Scientist: The target is the STAS/SEC14 domain-containing protein of Chondromyces apiculatus: MLRIGPHTVKLEPPDLFGMVLDGLLLPEHVEETYVYQRILAADSGRVLLLIDLAQAMGLPAETRRMMKNAGDLPYRGIAIHGANFKKRVLGNMAVMAMNLLTGNQECPVRFFATEAEARRWIIVRRAVLVQARSRVATPR

The starting antibody Fv, numbered sequentially along each chain: VH: QVQLQESGPGLVKPSETLSLTCTVSGSSLSSQSIHWVRQPPGKGLEGLGVIFSSGNTLYNSALMSRVTISKDNSKSQVSLKMSSLTAADTAVYYCARFTSYAAMDVWGQGTTVTVSS VL: DIQMTQSPSSLSASLGDRVTISCSASQGNRYLLNWYQQKPDGTVKLLIYYTSKLHSGVPSRFSGSGSGTDYTLTISSLQPEDIATYYCQQPRLSPPTFGGGTKLEIK

A model of the two together, with the target as the first chain:
Amino acid sequence: MLRIGPHTVKLEPPDLFGMVLDGLLLPEHVEETYVYQRILAADSGRVLLLIDLAQAMGLPAETRRMMKNAGDLPYRGIAIHGANFKKRVLGNMAVMAMNLLTGNQECPVRFFATEAEARRWIIVRRAVLVQARSRVATPR
Amino acid sequence: QVQLQESGPGLVKPSETLSLTCTVSGSSLSSQSIHWVRQPPGKGLEGLGVIFSSGNTLYNSALMSRVTISKDNSKSQVSLKMSSLTAADTAVYYCARFTSYAAMDVWGQGTTVTVSS
Amino acid sequence: DIQMTQSPSSLSASLGDRVTISCSASQGNRYLLNWYQQKPDGTVKLLIYYTSKLHSGVPSRFSGSGSGTDYTLTISSLQPEDIATYYCQQPRLSPPTFGGGTKLEIK
């Protein structure tokens, strides 16, 4: 378990990046998360995100600009929990900044009431991705 | 304007531990990430590791058993320690700022370290 | 597991020449390649980030381009102060990967 500023990060190999946001998400925080996500992607070919927004306070413009630097990351599912109505707006801003609403990456984004529900969805999502990979030969 | 300056001994003996310091001025170290890079004589650049603004570290896997990077935000200093030195560790050592756009945009001048008996 | 190959390893050119330096990755990389200049005195500066974005204070004769596995740095009109070694770098980490460098000299 890692700390990035006020935020808590947990890498769960092979493919899961978990983050509990606390306060503002700054550009240097995002920069460090991309390093860890690239490590997961190098091994598994994908990144799944599990994000807790309960204590998140904002996403500054500089942070949104930095988030566009994730175009090489193979996001394949994002599960968000802890979001009341106002936090859903924040979550949607982050997804837009990452340019994930285009459909180019096949990256579903889902909101859940609880972490347990989010994690169940992640298990199902991973099973779908593993089955799809088995049917298609991966070139090197 | 952020500036970085490396300091430390220029000559060290084999089997000893190298200890270098990178001093960061013009900005708070608590919001900066610092990468250590070295260059042996006549060779290219080799990354050693990074310490993030958070204090978390990642190391070059070939060197990780011998390298430790740490920081002291109150002194605006980042330290590199490298144990079990050999002649192959003779190099110019740089520290550089790692930025939000994934580049090293500010470099120190470099400090020459010679490992010799 | 990405290898960076720079070519040529050394280059001689005349003042005013257009100079092109290549960097190839063993696997594709979207928009994440940086270029650095190292002067003979050892000074290192960032030139280009994100494949084609000019770092602050870098002369406009420098430009970067590329996509996928193949990237180039171009100097449109070579100046005396451009004598240096040029490195490409992917920001991926394990380990951090610099190209082998291209040493540029004036004829």
């Amino acid at each position: 378990m890692l700390r990035i500023g006020p935020h808590t990060v947990k890498l769960e190999p092979p493919d899961l990046f978990g983050m509990v946001l606390d306060g503002l998400l700054l550009p240097e925080h995002v920069e460090e998360t991309y390093v860890y996500q690239r490590i997961l992607a190098a091994d598994s070919g994908r990144v799944l995100l599990l994000i807790d927004l309960a204590q998140a306070m904002g996403l500054p413009a500089e942070t949104r600009r930095m988030m566009k630097n994730a175009g090489d990351l193979p996001y394949r599912g994002i599960a968000i929990h802890g979001a009341n109505f106002k936090k859903r707006v924040l979550g949607n801003m982050a997804v837009m900044a990452m340019n994930l609403l285009t459909g180019n990456q096949e990256c579903p984004v889902r909101f859940f009431a609880t972490e347990a529900e989010a994690r169940r969805w992640i298990i199902v999502r991973r099973a779908v991705l593993v089955q799809a990979r088995s049917r298609v030969a991966t070139p090197r | 304007q952020v500036q970085l300056q490396e300091s430390g001994p220029g000559l060290v003996k084999p089997s000893e531990t190298l200890s270098l310091t990178c001093t960061v001025s013009g900005s708070s170290l608590s919001s900066q990430s610092i990468h250590w890079v070295r260059q042996p004589p006549g060779k290219g650049l080799e990354g050693l590791g990074v310490i993030f603004s958070s204090g978390n570290t990642l190391y070059n896997s070939a060197l990780m058993s011998r390298v430790t990077i740490s920081k002291d935000n109150s002194k605006s200093q980042v330290s590199l320690k490298m144990s079990s030195l050999t002649a192959a560790d003779t190099a110019v050592y740089y520290c550089a700022r790692f930025t939000s756009y994934a580049a090293m945009d500010v470099w120190g001048q470099g400090t020459t370290v010679t490992v010799s008996s | 597991d990405i290898q960076m190959t720079q070519s040529p390893s050394s280059l001689s050119a005349s003042l005013g020449d257009r100079v092109t330096i290549s960097c190839s990755a063993s696997q594709g990389n979207r928009y994440l390649l940086n270029w650095y200049q190292q002067k003979p005195d050892g000074t290192v500066k960032l030139l280009i980030y994100y494949t084609s974005k000019l770092h602050s204070g870098v002369p406009s004769r420098f430009s970067g381009s590329g996509s996928g596995t193949d990237y180039t740095l171009t100097i449109s009109s070579l100046q005396p102060e451009d004598i240096a070694t040029y490195y490409c770098q992917q920001p991926r980490l394990s380990p951090p990967t610099f190209g082998g460098g291209t040493k540029l000299e004036i004829k």

Colleague: However plausible, the structures and binding effects here are computed, not measured.

Scientist: The first mutant is Y to W at VH position 101, in CDR-H3, where tyrosine grazes the target's N69. Would you expect that to loosen the hold?

Colleague: No, the predicted hold tightens, making this the incumbent. The pose shifts and tryptophan lies against the target's R38 and D72, probably offering them a broader surface.

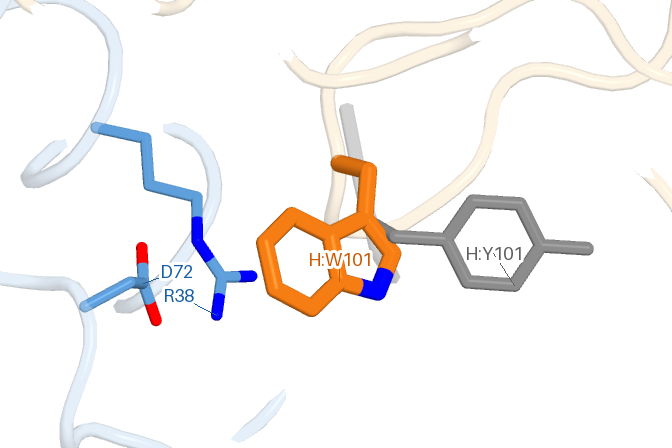
VH Y101W near R38 and D72, with the old side chain gray, the new orange and target residues blue. These views use one predicted model apiece and draw its polar contacts as dashes; the text counts only contacts that most of the models share.

Scientist: Is N to D at VL 29, with L to F at VL 32, harmful or helpful? In CDR-L1, the asparagine brushes the target's A42, while the leucine contacts R38, I39 and A42.

Colleague: Harmful, as modelled. Aspartate forms a salt bridge with the target's R133 and VL P91 reaches A42, but phenylalanine keeps only R38. Losing leucine's helix contacts may outweigh the gains.

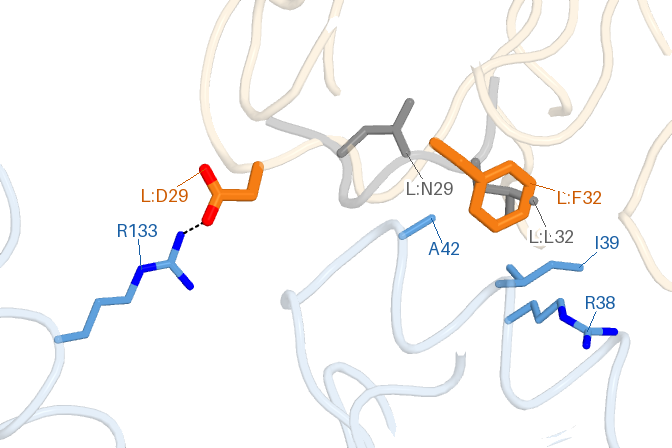
VL N29D and L32F with target R38, I39, A42 and R133.

Scientist: VH N56, in CDR-H2, touches the target's L2 and hydrogen-bonds to E32, Y36 and the R3 backbone. Is N to Y deleterious?

Colleague: Yes, predicted binding weakens. Tyrosine rests on L2 and Y36 without those hydrogen bonds, although VH S53 gains one to E32. The small amide, both donor and acceptor, seems to suit this polar spot.

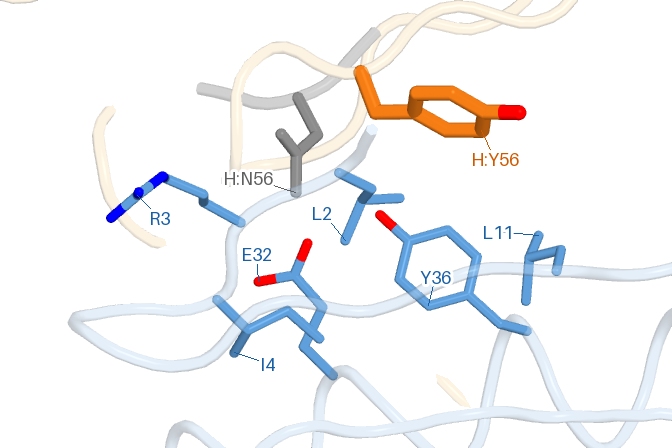
VH N56Y with target L2, R3, E32 and Y36.

Scientist: Would N to R there, plus F to I at VH 98, loosen the hold? That phenylalanine sits against the target's V35.

Colleague: Yes, the predicted hold is far looser, with no reliable pose. Arginine may be too long for asparagine's bonding network, but either mutation could be responsible.

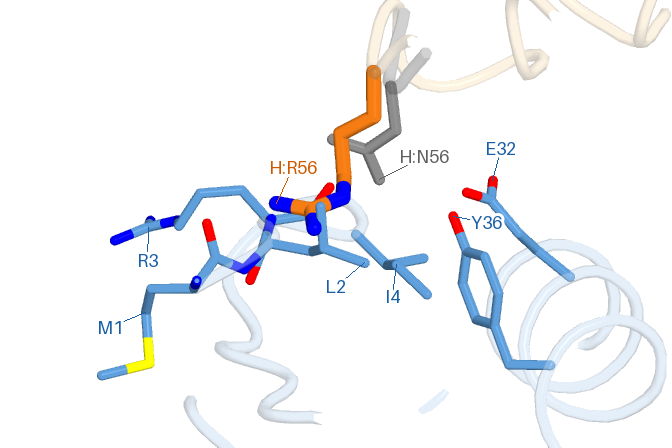
VH N56R with target L2, R3, E32 and Y36.

Scientist: Take N to V at VH 56, S to K at VH 100 and L to F at VL 93. The serine touches the target's E31 and bonds to R38 through its own backbone; the leucine contacts L11 and I39. Harmful or helpful?

Colleague: Very harmful in the prediction, which yields no trustworthy arrangement. Valine's side chain cannot hydrogen-bond, and lysine might repel R38, though neither is tested alone.

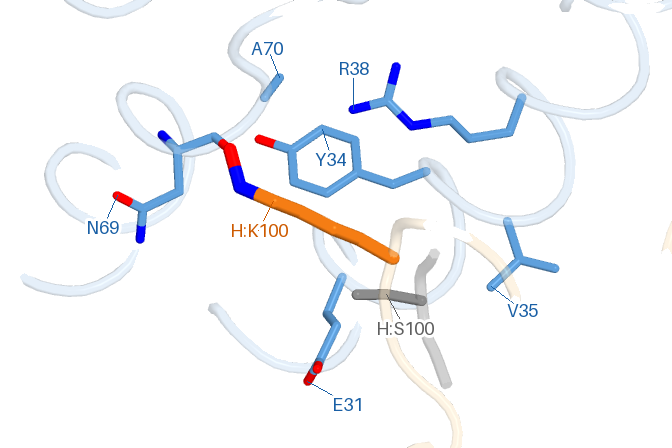
VH S100K with target E31, V35 and R38.

Scientist: Next come W to K at VH 101, R to S at VL 30 and P to F at VL 91. Tryptophan covers the target's R38 and D72, arginine meets G45, and proline skims I39. Are they deleterious?

Colleague: Yes, computed binding suffers. The pose shifts, and none of the new residues keeps a stable contact. VH S53 and S100 gain contacts, but VH N56 leaves the target's L2 and VL L93 leaves I39. Removing the aromatic ring plausibly contributes.

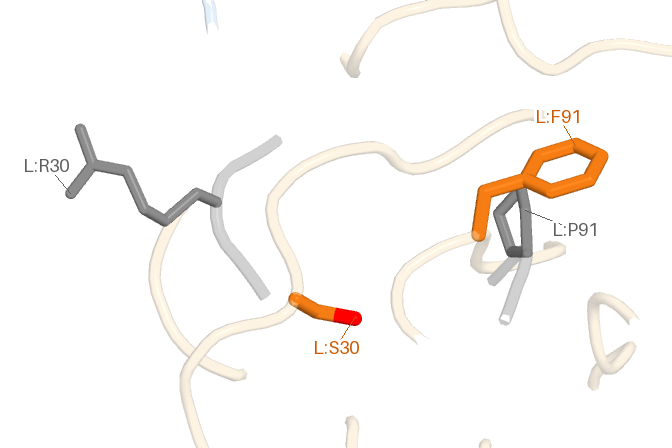
Close-up of VL R30S and P91F.

Scientist: Would F to K at VH 52, N to D at VH 56 and L to I at VL 93 loosen the hold? The phenylalanine lies across the target's E32, V35 and Y36; the other two contact its N-terminal region and helix as before.

Colleague: Yes, greatly, by prediction, and no dependable pose emerges. Lysine removes a flat packing surface and aspartate puts negative charge near E32; either could hurt.

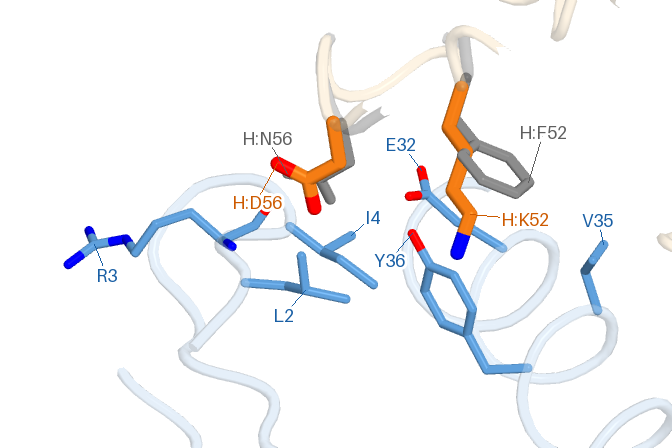
VH F52K and N56D with target R3, E32, V35 and Y36.

Scientist: Is S to I at VH 53, which just reaches the target's E32, harmful or helpful alongside L to F at VL 32, on R38, I39 and A42?

Colleague: The model says harmful. Isoleucine only grazes E31 and E32, phenylalanine again keeps just R38, and VH F98 loses V35. Two setbacks make that phenylalanine suspect, without isolating it.

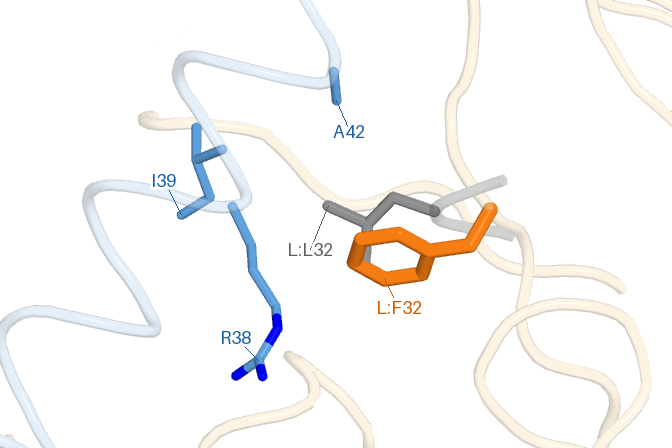
VL L32F with target R38, I39 and A42.

Scientist: Is S to H at VH 54, with S to D at VH 100, deleterious? The first serine hydrogen-bonds to the target's E32; the second adjoins E31 and R38.

Colleague: Yes, severely in the model, leaving the pose uncertain. Histidine may crowd a tight site, and aspartate may repel E31.

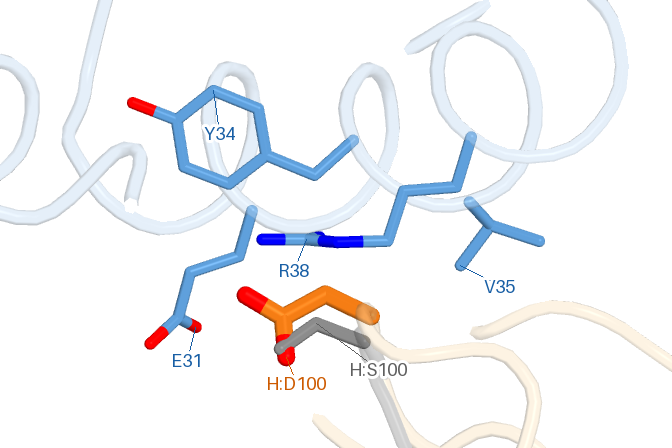
VH S100D with target E31, V35 and R38.

Scientist: Would R to N at VL 30, beside the target's G45, and L to Y at VL 32, on R38, I39 and A42, loosen the hold?

Colleague: No, it is predicted to tighten, and both mutations enter the incumbent. Asparagine keeps G45 and bonds to the A41 backbone. Tyrosine contacts R38, A41 and A42 and hydrogen-bonds to D72. Its hydroxyl may supply what phenylalanine lacked, though the credit belongs to the pair.

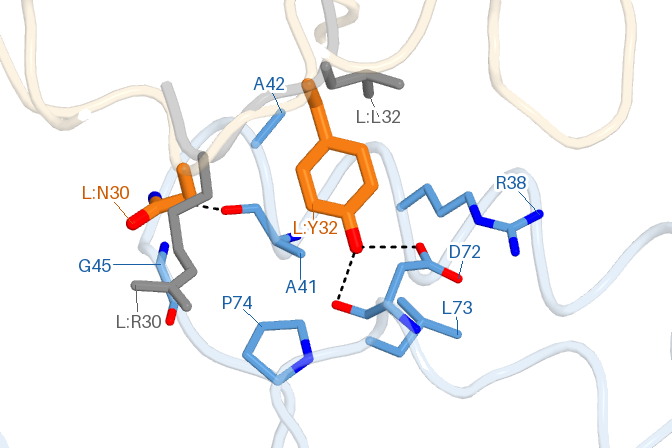
VL R30N and L32Y with target R38, A41, A42, G45 and D72.

Scientist: Now W to Y at VH 101, over the target's R38 and D72, and R to L at VL 92, which forms a salt bridge with D43. Harmful or helpful?

Colleague: Neither; roughly neutral in the prediction, so the incumbent stays. Tyrosine keeps both contacts and adds a hydrogen bond to D72. Leucine meets R38, I39 and A42, while VL L93 trades I39 for A42 and D43. These gains may offset the lost salt bridge.

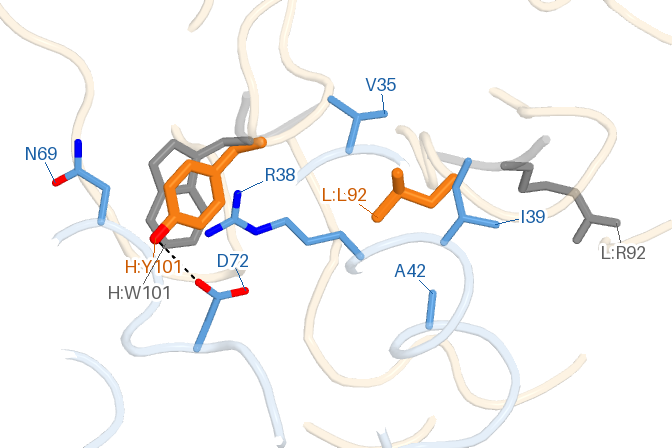
VH W101Y and VL R92L with target R38, I39, A42 and D72.

Scientist: Is P to V at VL 91 deleterious alone? This CDR-L3 proline only skims the target's I39 and A42.

Colleague: Yes, predicted binding is far worse, without a convincing pose. Such light contacts don't explain that; proline's rigid ring may shape the loop.

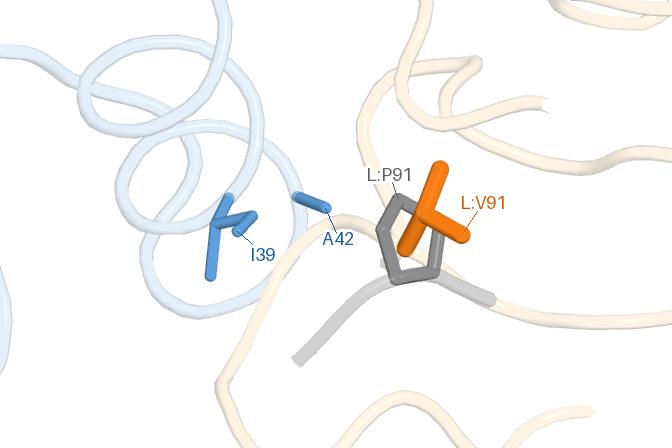
VL P91V with target I39 and A42.

Scientist: Would L to F at VH 58, F to Y at VH 98 and P to S at VL 95 loosen the hold? Leucine brushes the target's Y36, phenylalanine contacts V35, and proline has no lasting contact.

Colleague: No, the computed hold tightens, and all three join the incumbent. The new phenylalanine spans L2 and Y36, tyrosine keeps V35, and serine makes no consistent contact. VL L93 also reaches Y36. Fuller packing around Y36 may explain it, though no mutation is isolated.

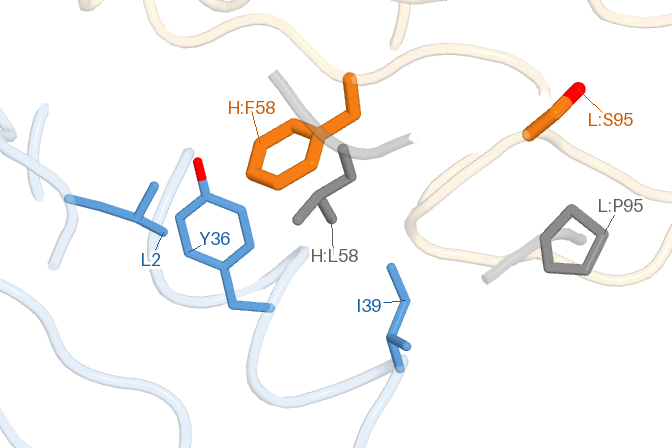
VH L58F and VL P95S with target L2, Y36 and I39.

Scientist: Is S to D at VH 54, with N to Y at VL 30, harmful or helpful? Serine touches the target's I4 and bonds to E32; asparagine touches G45 and bonds to the A41 and A42 backbone.

Colleague: Very harmful, as predicted, and the binder sits differently. Aspartate bonds to the target's M1 backbone, while tyrosine contacts R38, A41 and D72 through P74. Repulsion from E32 and the lost hydrogen bonds could both matter.

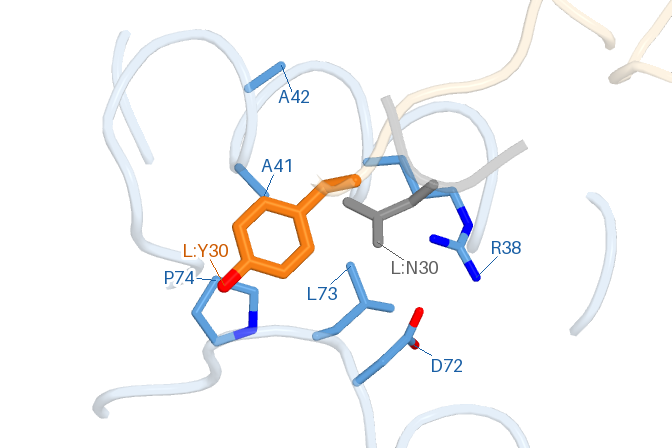
VL N30Y with target R38, A41, D72, L73 and P74.

Scientist: Is Y to R at VL 50 deleterious? This CDR-L2 tyrosine rests on the target's D72.

Colleague: Yes, modelled binding weakens. Arginine touches D72 but forms no salt bridge. VH S53 gains a bond to E32, yet VL N30 loses its bonds to A41 and A42, suggesting the ring helps seat the neighbouring loop.

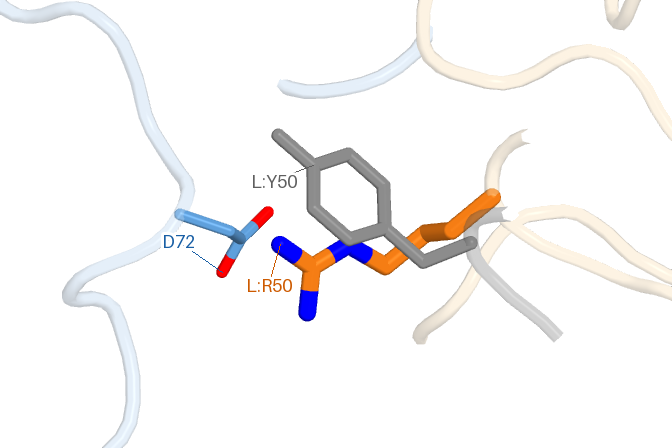
VL Y50R with target D72.

Scientist: Would N to R at VH 56, P to S at VL 91 and L to P at VL 93 loosen the hold? Asparagine bonds to the target's R3, E32 and Y36, proline skims I39, and leucine contacts Y36 and I39.

Colleague: Yes, the expected hold is far looser, with no credible pose. The mutant removes asparagine's bonds and may reshape CDR-L3, so the cause is unresolved.

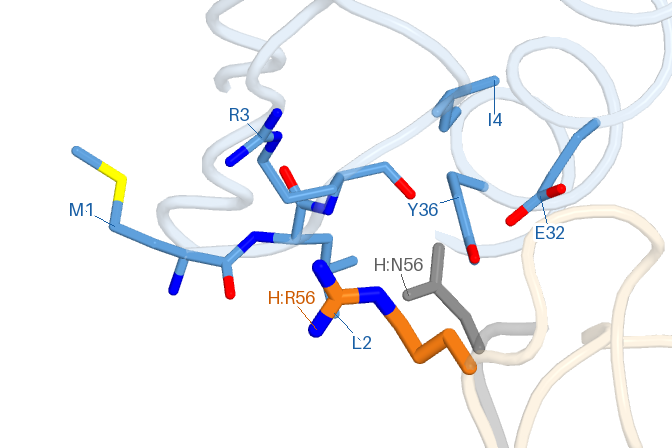
VH N56R with target L2, R3, E32 and Y36.

Scientist: Which design is best overall?

Colleague: The incumbent, carrying VH L58F, F98Y and Y101W with VL R30N, L32Y and P95S. Its predicted binding is far better than the start's, with a confidently modelled interface.

Its sequence: VH: QVQLQESGPGLVKPSETLSLTCTVSGSSLSSQSIHWVRQPPGKGLEGLGVIFSSGNTFYNSALMSRVTISKDNSKSQVSLKMSSLTAADTAVYYCARYTSWAAMDVWGQGTTVTVSS VL: DIQMTQSPSSLSASLGDRVTISCSASQGNNYYLNWYQQKPDGTVKLLIYYTSKLHSGVPSRFSGSGSGTDYTLTISSLQPEDIATYYCQQPRLSSPTFGGGTKLEIK

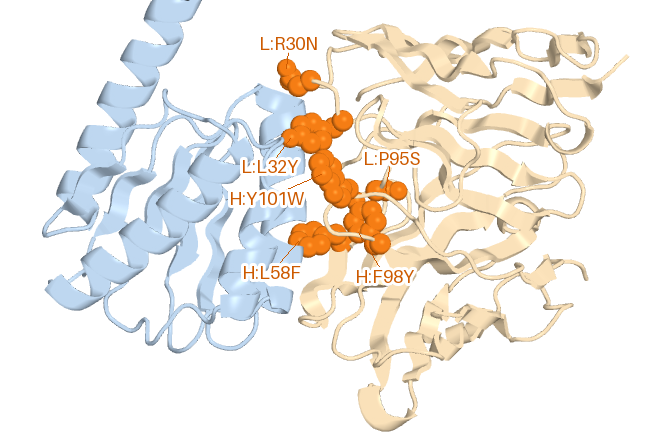
The final complex, target pale blue and binder pale orange, with mutated side chains as orange spheres.

Scientist: What does this target want from a binder?

Colleague: The predictions favor small hydrogen-bonding residues surrounded by aromatic packing. VH S54 and N56 bond to the target's E32, with the asparagine also engaging R3 and Y36. Rings at VH 52, 58 and 98 cover V35 and Y36, helped by VL L93 on Y36 and I39. VH S100 fits beside E31 and R38, while VH W101, VL Y32 and VL Y50 gather around D72. VL N30 bonds to the backbone at the helix's end.

They disfavor replacing VH N56, VL P91 or VL Y50, each costly in a single mutation. With less certainty, since these came in combinations, they disfavor larger or charged residues at VH 54 and 100, lysine at VH 52 or 101, and phenylalanine at VL 32.